User: The target is the TfoX C-terminal domain-containing protein from Corallincola.

Target sequence: MPARKNSQAWDEIAALPNLGTVSAKMLLAAGIASLTELQALGAVRCFLRVEQQLLKPPSLNLLYALEGALVNTHWCTVKREMGGQLILELDAARQALKA

Starting nanobody: QVQLQESGGGLVQAGGSLTLSCAVSGLTFGIRTLGWFRQAPGKEREFVAAISWSSGITYYTDSVKGRFTISRDNAKNTVFLQMNSLKPEDTAVYYCAALRAEYDSSRGLYRFYLYWGQGTQVTVSS

This is the structural model for those sequences.
Amino acid sequence: MPARKNSQAWDEIAALPNLGTVSAKMLLAAGIASLTELQALGAVRCFLRVEQQLLKPPSLNLLYALEGALVNTHWCTVKREMGGQLILELDAARQALKA
Amino acid sequence: QVQLQESGGGLVQAGGSLTLSCAVSGLTFGIRTLGWFRQAPGKEREFVAAISWSSGITYYTDSVKGRFTISRDNAKNTVFLQMNSLKPEDTAVYYCAALRAEYDSSRGLYRFYLYWGQGTQVTVSS
């Protein structure tokens, strides 16, 4: 028997690098419950789905954390090295949703 | 392809102001977002500001908030960076960047292509 018999719906996501219980719950509320789904959507589309579920936009740190989880890299490094490109992609994807 | 030409760089005293311009030409279909990056000597290129081509929503790195303003003139295919309260730390080569989006129907998602200008030098003397 595993050490625990019950698991939370967010456990898989919360175990990923840069992510924890708070971010995993936000992703679950947006319909993203697995690494497979996160990989299929990518960081930008996942961020947008979370944004659509919230009354206010999530922190851009979540965007960096999502990308870092996908490429196994700390979110601070992602912000420094890829942050600008991710912001441009986020904005472009946001515009595409309005079309 | 997409061509980006920066202008407006130069030497300015600390506390001064400068306006950078970026003219966009060539294959402009699908351009969604434009931005400014900068690279100081010995450092990696870093994000400064971005603006949505269509909606005008803006994004800024923390160190420039309240001092820099990005804007656009879509009729002239031009993006601007107004830089106020300049500091020696703002010294860098400033690059215009454009992100073009193309829908990939086979994958059901957009592909993004990032284009860069040649850069314009901004030097802030103490």
């Amino acid at each position: 028997m595993p050490a625990r018999k019950n698991s939370q719906a967010w456990d898989e996501i919360a175990a990923l690098p840069n992510l924890g219980t708070v971010s995993a719950k936000m992703l679950l509320a947006a319909g993203i419950a697995s690494l497979t789904e996160l990989q299929a959507l990518g960081a930008v589309r996942c961020f947008l789905r979370v944004e659509q579920q919230l009354l206010k936009p999530p922190s851009l740190n979540l965007l960096y954390a999502l990308e870092g989880a996908l490429v196994n890299t700390h979110w601070c490094t992602v912000k420094r090295e890829m942050g600008g490109q991710l912001i441009l992609e986020l904005d472009a994807a946001r515009q595409a949703l309005k079309a | 392809q997409v061509q980006l030409q920066e202008s407006g760089g130069g030497l300015v005293q600390a506390g001064g102001s400068l306006t950078l311009s970026c003219a966009v030409s060539g294959l402009t279909f699908g351009i969604r977002t434009l931005g400014w990056f900068r690279q100081a000597p010995g450092k990696e290129r870093e994000f400064v500001a971005a603006i949505s081509w269509s909606s005008g929503i803006t994004y800024y790195t923390d160190s420039v908030k309240g001092r820099f303003t990005i804007s656009r003139d879509n009729a002239k295919n031009t993006v601007f960076l107004q830089m106020n309260s300049l500091k020696p730390e703002d010294t860098a080569v400033y690059y215009c960047a454009a992100l073009r989006a193309e829908y990939d129907s086979s994958r059901g998602l957009y592909r993004f292509y990032l284009y860069w200008g040649q850069g314009t030098q901004v030097t802030v003397s103490s």

Expert: All structures and outcomes here are computed predictions, not laboratory measurements.

User: Binder Leu99 rests against target Leu88 and Glu89, and binder Leu114 against target Gln85. Would L99H/L114Q be expected to raise or lower binding?

Expert: Lower it, most likely. The variant has no reliable predicted pose. Polar replacements may spoil the leucines' packing, though their effects can't be separated.

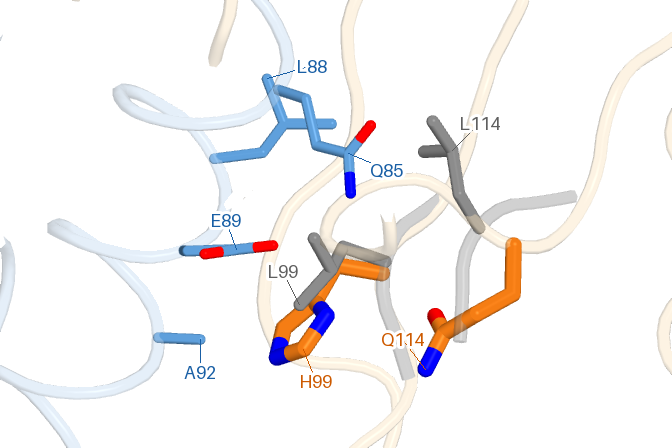
L99H/L114Q is overlaid on the starting pose, with old side chains gray, new ones orange, and target Gln85, Leu88 and Glu89 blue. The close-ups each come from a single predicted structure, whose polar contacts are dashed; the discussion ignores those that don't recur across predictions.

User: Binder Gly108 grazes target Arg45. G108D: keep or toss?

Expert: Keep; predicted binding improves, making this the parent sequence for further mutations. Asp108 forms a backbone hydrogen bond with Arg45, and its negative charge probably suits that basic neighbor.

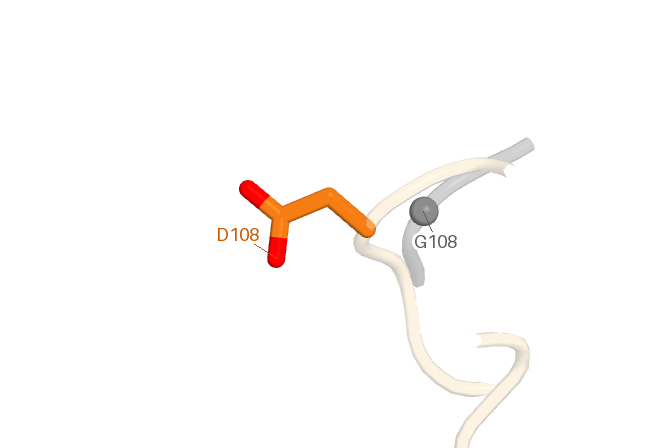
G108D is shown with no target residue near enough to draw.

User: Binder Arg32 contacts target Ala92 and Gln95, while binder Thr33 hydrogen-bonds to target Asp91 and the backbone of Leu88 and Ala92. Would R32V/T33I strengthen the grip?

Expert: No, the predicted grip is far weaker. No dependable pose emerges, perhaps because isoleucine lacks threonine's hydrogen-bonding hydroxyl, though either mutation could contribute.

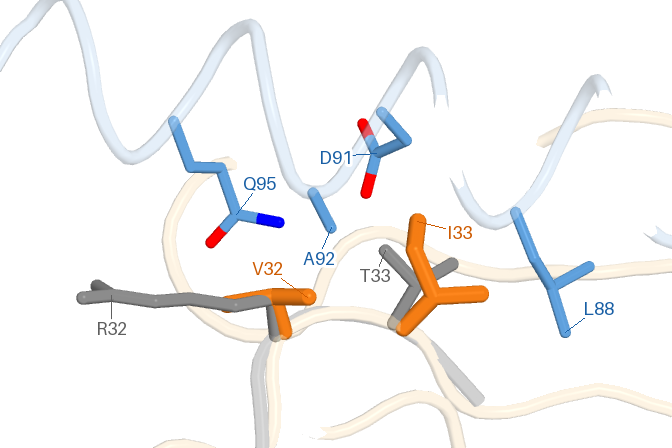
R32V/T33I is overlaid on the parent pose beside target Leu88, Asp91, Ala92 and Gln95.

User: Binder Tyr59 lies on target Ile87 and hydrogen-bonds to Asp91 and Arg94; binder Phe112 meets target Glu89 and Ala92. Does Y59R/F112Y strengthen binding?

Expert: No, computed binding gets much weaker, with no settled pose. Target Arg94 might repel the new arginine, or the added hydroxyl at 112 might be hard to bury.

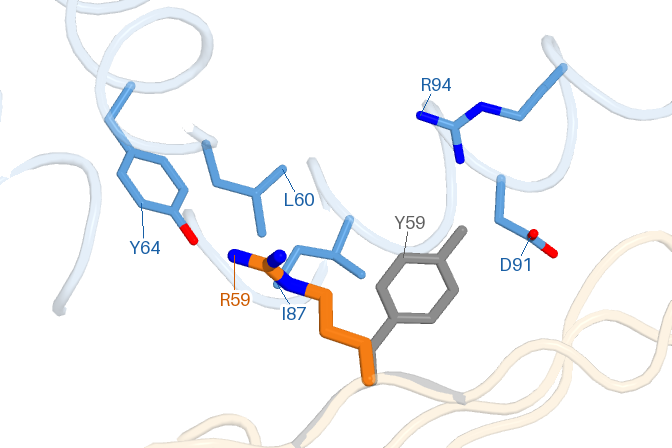
Y59R is overlaid on the parent pose near target Ile87, Asp91 and Arg94.

User: Binder Ser55 has no consistent contact, and binder Tyr110 touches target Ala96. Is S55G/Y110F a stronger or weaker binder than the parent sequence?

Expert: A far stronger one, as modelled, and it becomes the parent sequence. Phe110 nestles against target Arg45, Ala93 and Leu97. Binder Arg32, Ala101 and Tyr103 gain packing, although hydrogen bonds to target Gln95 disappear. Shedding the hydroxyl plausibly lets the ring settle into a largely nonpolar patch, but Gly55 may also help.

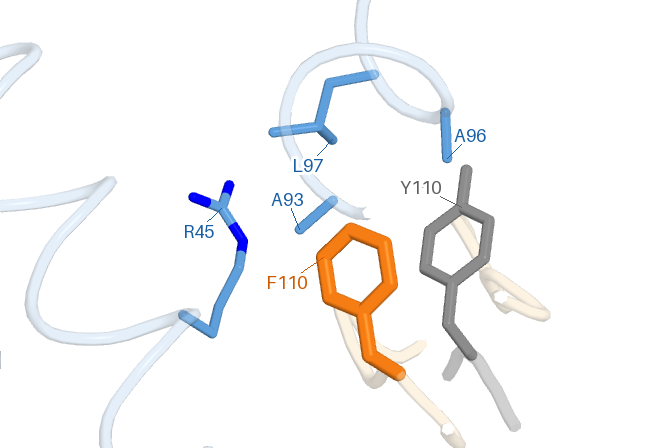
Y110F is shown with target Arg45, Ala93, Ala96 and Leu97.

User: Binder Arg32 now touches target Ala92, Gln95 and Ala96, and binder Asp108 forms salt bridges with target Arg45 and Arg49. Should R32V/D108G raise or lower binding?

Expert: Lower it, by prediction. Val32 makes no lasting contact, and Gly108 offers only a backbone hydrogen bond to Arg45. The missing salt bridges are a likely cause.

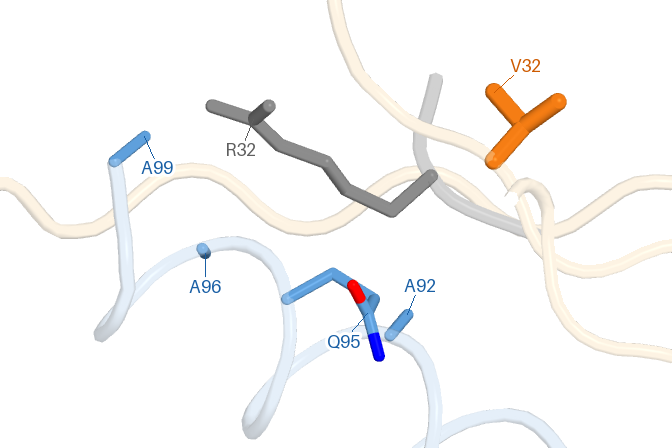
R32V is shown with target Ala92, Gln95 and Ala96.

User: Binder Ala50 just reaches target Leu88. A50M: keep or toss?

Expert: Toss; predicted binding worsens sharply. The binder can't be placed reliably, suggesting there is little room for a long side chain beside Leu88.

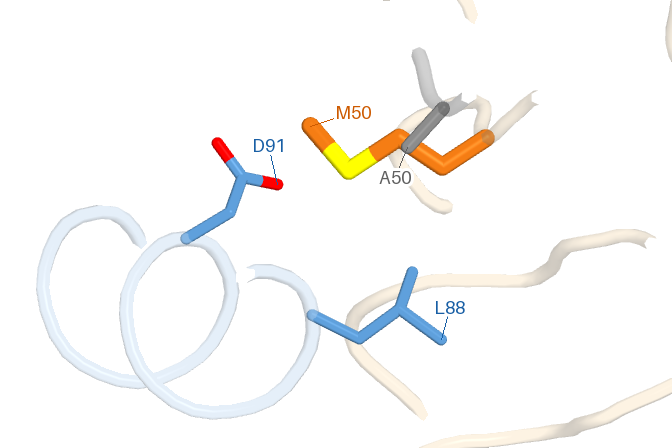
A50M is shown with target Leu88 and Asp91.

User: Would D108G alone, replacing the binder's partner for target Arg45 and Arg49, strengthen the grip?

Expert: No, it greatly weakens the modelled grip. Gly108 only brushes target Leu41 and Arg45, and a new hydrogen bond from binder Tyr103 to Arg45 apparently can't replace the charge pairing. The contacts don't clearly explain why R32V/D108G suffers less.

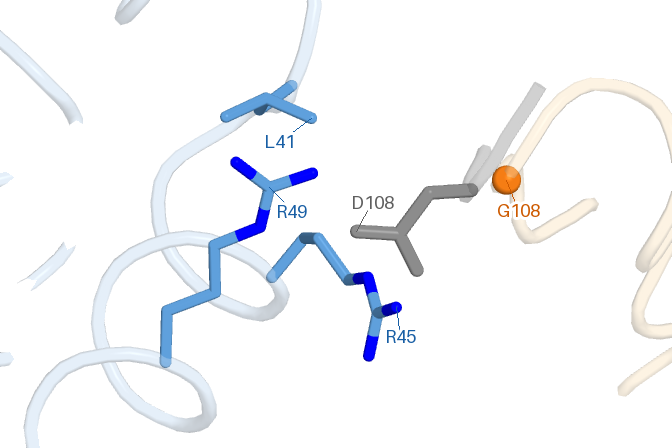
D108G is shown with target Leu41, Arg45 and Arg49.

User: Binder Phe112 sits against target Val44, Glu89 and Ala93, and binder Leu114 against target Gln85. Does F112G/L114Q strengthen binding?

Expert: No, predicted binding gets much weaker, without a trustworthy pose. Removing the ring probably leaves a cavity, and glutamine may add to the damage.

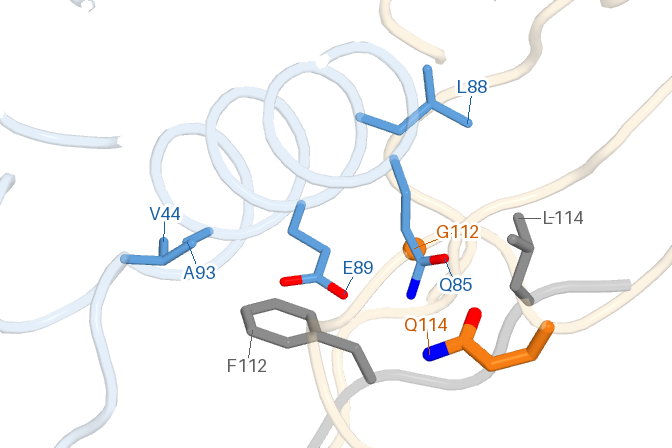
F112G/L114Q is overlaid on the parent pose near target Val44, Gln85, Glu89 and Ala93.

User: Binder Thr33 and Ala50 both border target Leu88, with Thr33 also bonding to target Asp91 and Ala92. Is T33K/A50I a stronger or weaker binder?

Expert: A far weaker one in the prediction, with no convincing pose. Lysine could in principle pair with Asp91, but both replacements are larger and probably crowd the helix.

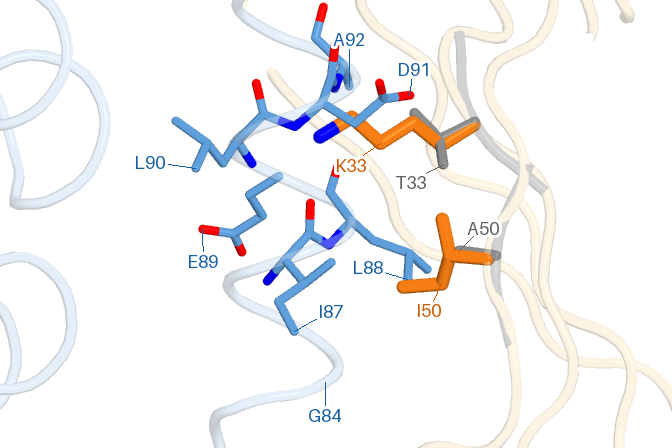
T33K/A50I is overlaid on the parent pose near target Ile87, Leu88, Asp91 and Ala92.

User: Would T33L alone, changing that same contact with target Leu88, Asp91 and Ala92, raise or lower binding?

Expert: It is expected to lower it greatly, and the pose is uncertain. This isolates position 33, where threonine's hydroxyl, compact shape or both seem to matter.

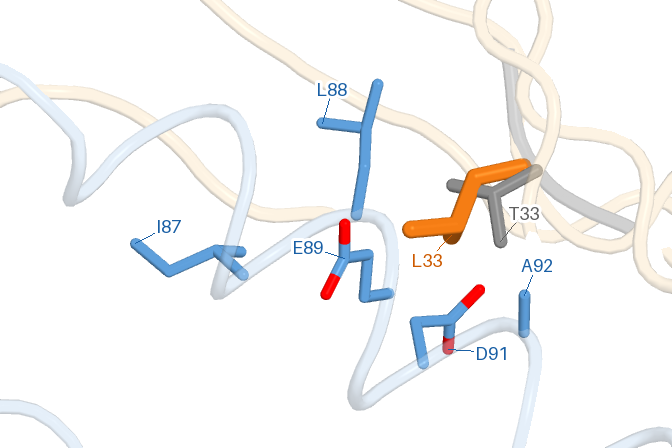
T33L is overlaid on the parent pose near target Leu88, Asp91 and Ala92.

User: T33N/F110Y changes that threonine and the binder ring lying against target Arg45, Ala93 and Leu97. Keep or toss?

Expert: Toss; computed binding is far worse, and the pose shifts. Asn33 still hydrogen-bonds to target Leu88 and Asp91 but loses Ala92, while Tyr110 returns to target Ala96. That fits a patch unsuited to a hydroxyl, though neither mutation is isolated.

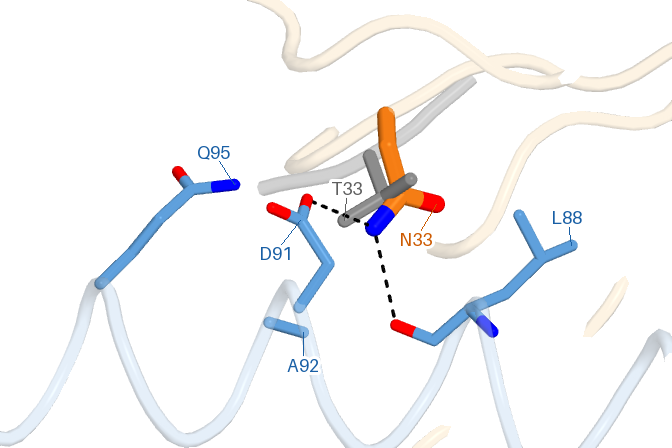
T33N is shown with target Leu88, Asp91 and Ala92.

User: Would T33I/D108I strengthen the grip, given binder Thr33's hydrogen bonds around target Asp91 and binder Asp108's salt bridges?

Expert: No, the predicted grip weakens severely, with no credible pose. Isoleucine's side chain can make neither interaction, so both mutations probably hurt.

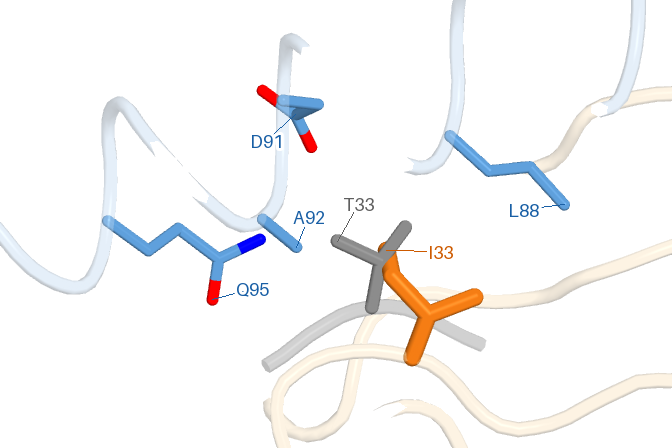
T33I is shown with target Leu88, Asp91 and Ala92.

User: Binder Tyr103 and Phe110 both touch target Leu97, with Phe110 also meeting target Arg45 and Ala93. Does Y103W/F110Y strengthen binding?

Expert: No, modelled binding gets much weaker, and no clear pose emerges. Enlarging both side chains may overfill the space around Leu97.

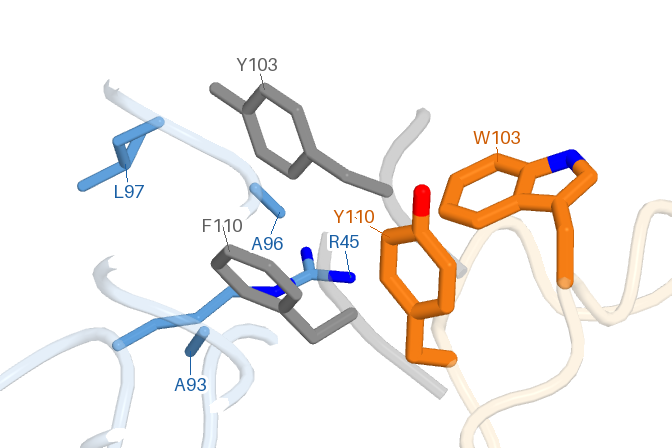
Y103W/F110Y is shown with target Arg45, Ala93, Ala96 and Leu97.

User: Binder Ala101 contacts target Ala92, and binder Leu109 contacts target Leu41. Is A101V/L109V stronger or weaker than the parent sequence?

Expert: Stronger, by prediction, and it becomes the parent sequence. Val101 spans target Ala92 and Ala96, while Val109 only skims target Ala40 and Leu41. Binder Arg32 regains its backbone hydrogen bond to target Gln95. Fuller coverage of the alanines may explain the gain, though the mutations come together.

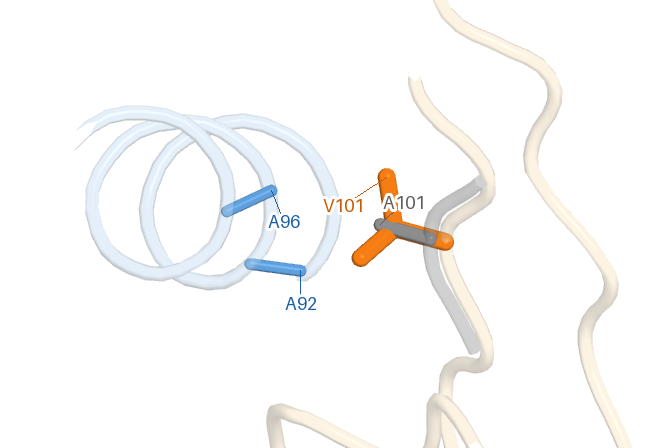
A101V is shown with target Ala92 and Ala96.

User: Binder Asp108 still pairs with target Arg45 and Arg49. In this parent sequence, would D108G raise or lower binding?

Expert: Lower it greatly, the prediction says. Gly108 hardly reaches Arg45, and binder Phe112 loses target Val44. The salt bridges probably help anchor the loop.

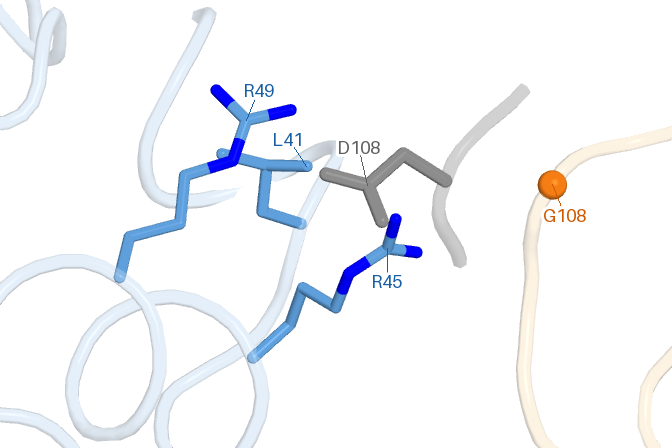
D108G is shown beside target Leu41, Arg45 and Arg49.

User: Binder Ser54 grazes target Gln95, and binder Phe110 lies against target Arg45, Ala93 and Leu97. S54G/F110T: keep or toss?

Expert: Toss; predicted binding falls steeply. Gly54 still grazes Gln95, but Thr110 holds no stable contact. Binder Val101 loses its packing, and binder Tyr103 trades target Leu97 for Ala96. Threonine is probably too small to replace the ring, though S54G may contribute.

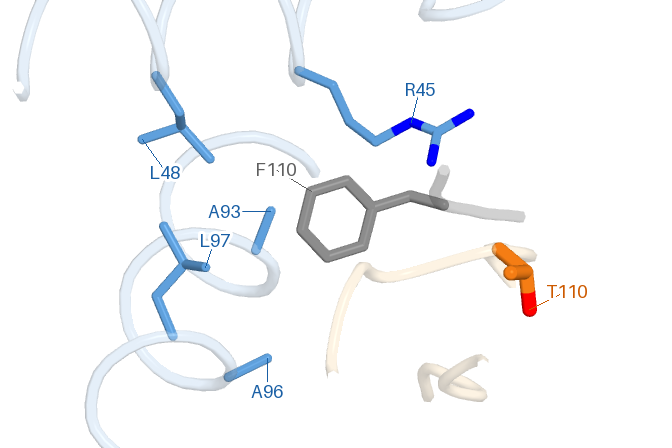
F110T is shown with target Arg45, Leu48, Ala93 and Leu97.

User: Which design is best overall, and what does this target want from a binder?

Expert: The best carries S55G/A101V/G108D/L109V/Y110F and is predicted to bind far better than the start, with a confidently modelled interface.

Final sequence: QVQLQESGGGLVQAGGSLTLSCAVSGLTFGIRTLGWFRQAPGKEREFVAAISWSGGITYYTDSVKGRFTISRDNAKNTVFLQMNSLKPEDTAVYYCAALRVEYDSSRDVFRFYLYWGQGTQVTVSS

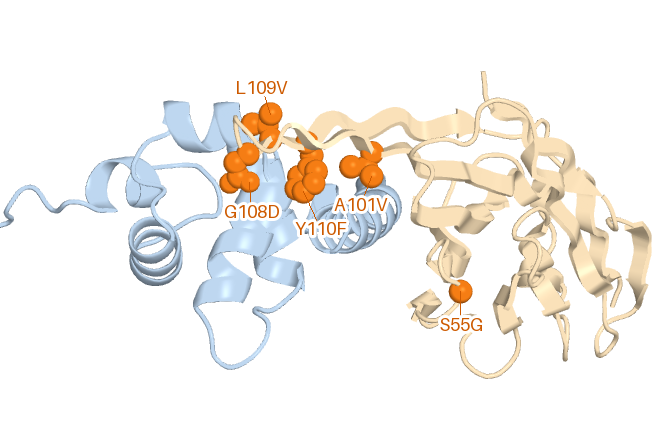
The final complex has the target pale blue and the binder pale orange, with mutated side chains as orange spheres.

The predictions favor nonpolar packing along the target's helical stretch from Gly84 to Leu97. Binder Phe110, Phe112, Leu99, Val101, Tyr103 and Leu114 supply it, alongside the untested framework residues Phe37 and Phe47. They also favor specific polar partners: binder Thr33 and Tyr59 hydrogen-bonding to target Asp91, and binder Asp108 pairing with target Arg45 and Arg49.

Single mutations argue most directly for keeping threonine at binder position 33, a small side chain at 50 and an acidic one at 108. Combined mutations suggest also avoiding a hydroxyl or loss of the ring at 110 and 112, and polar replacements at 99 and 114.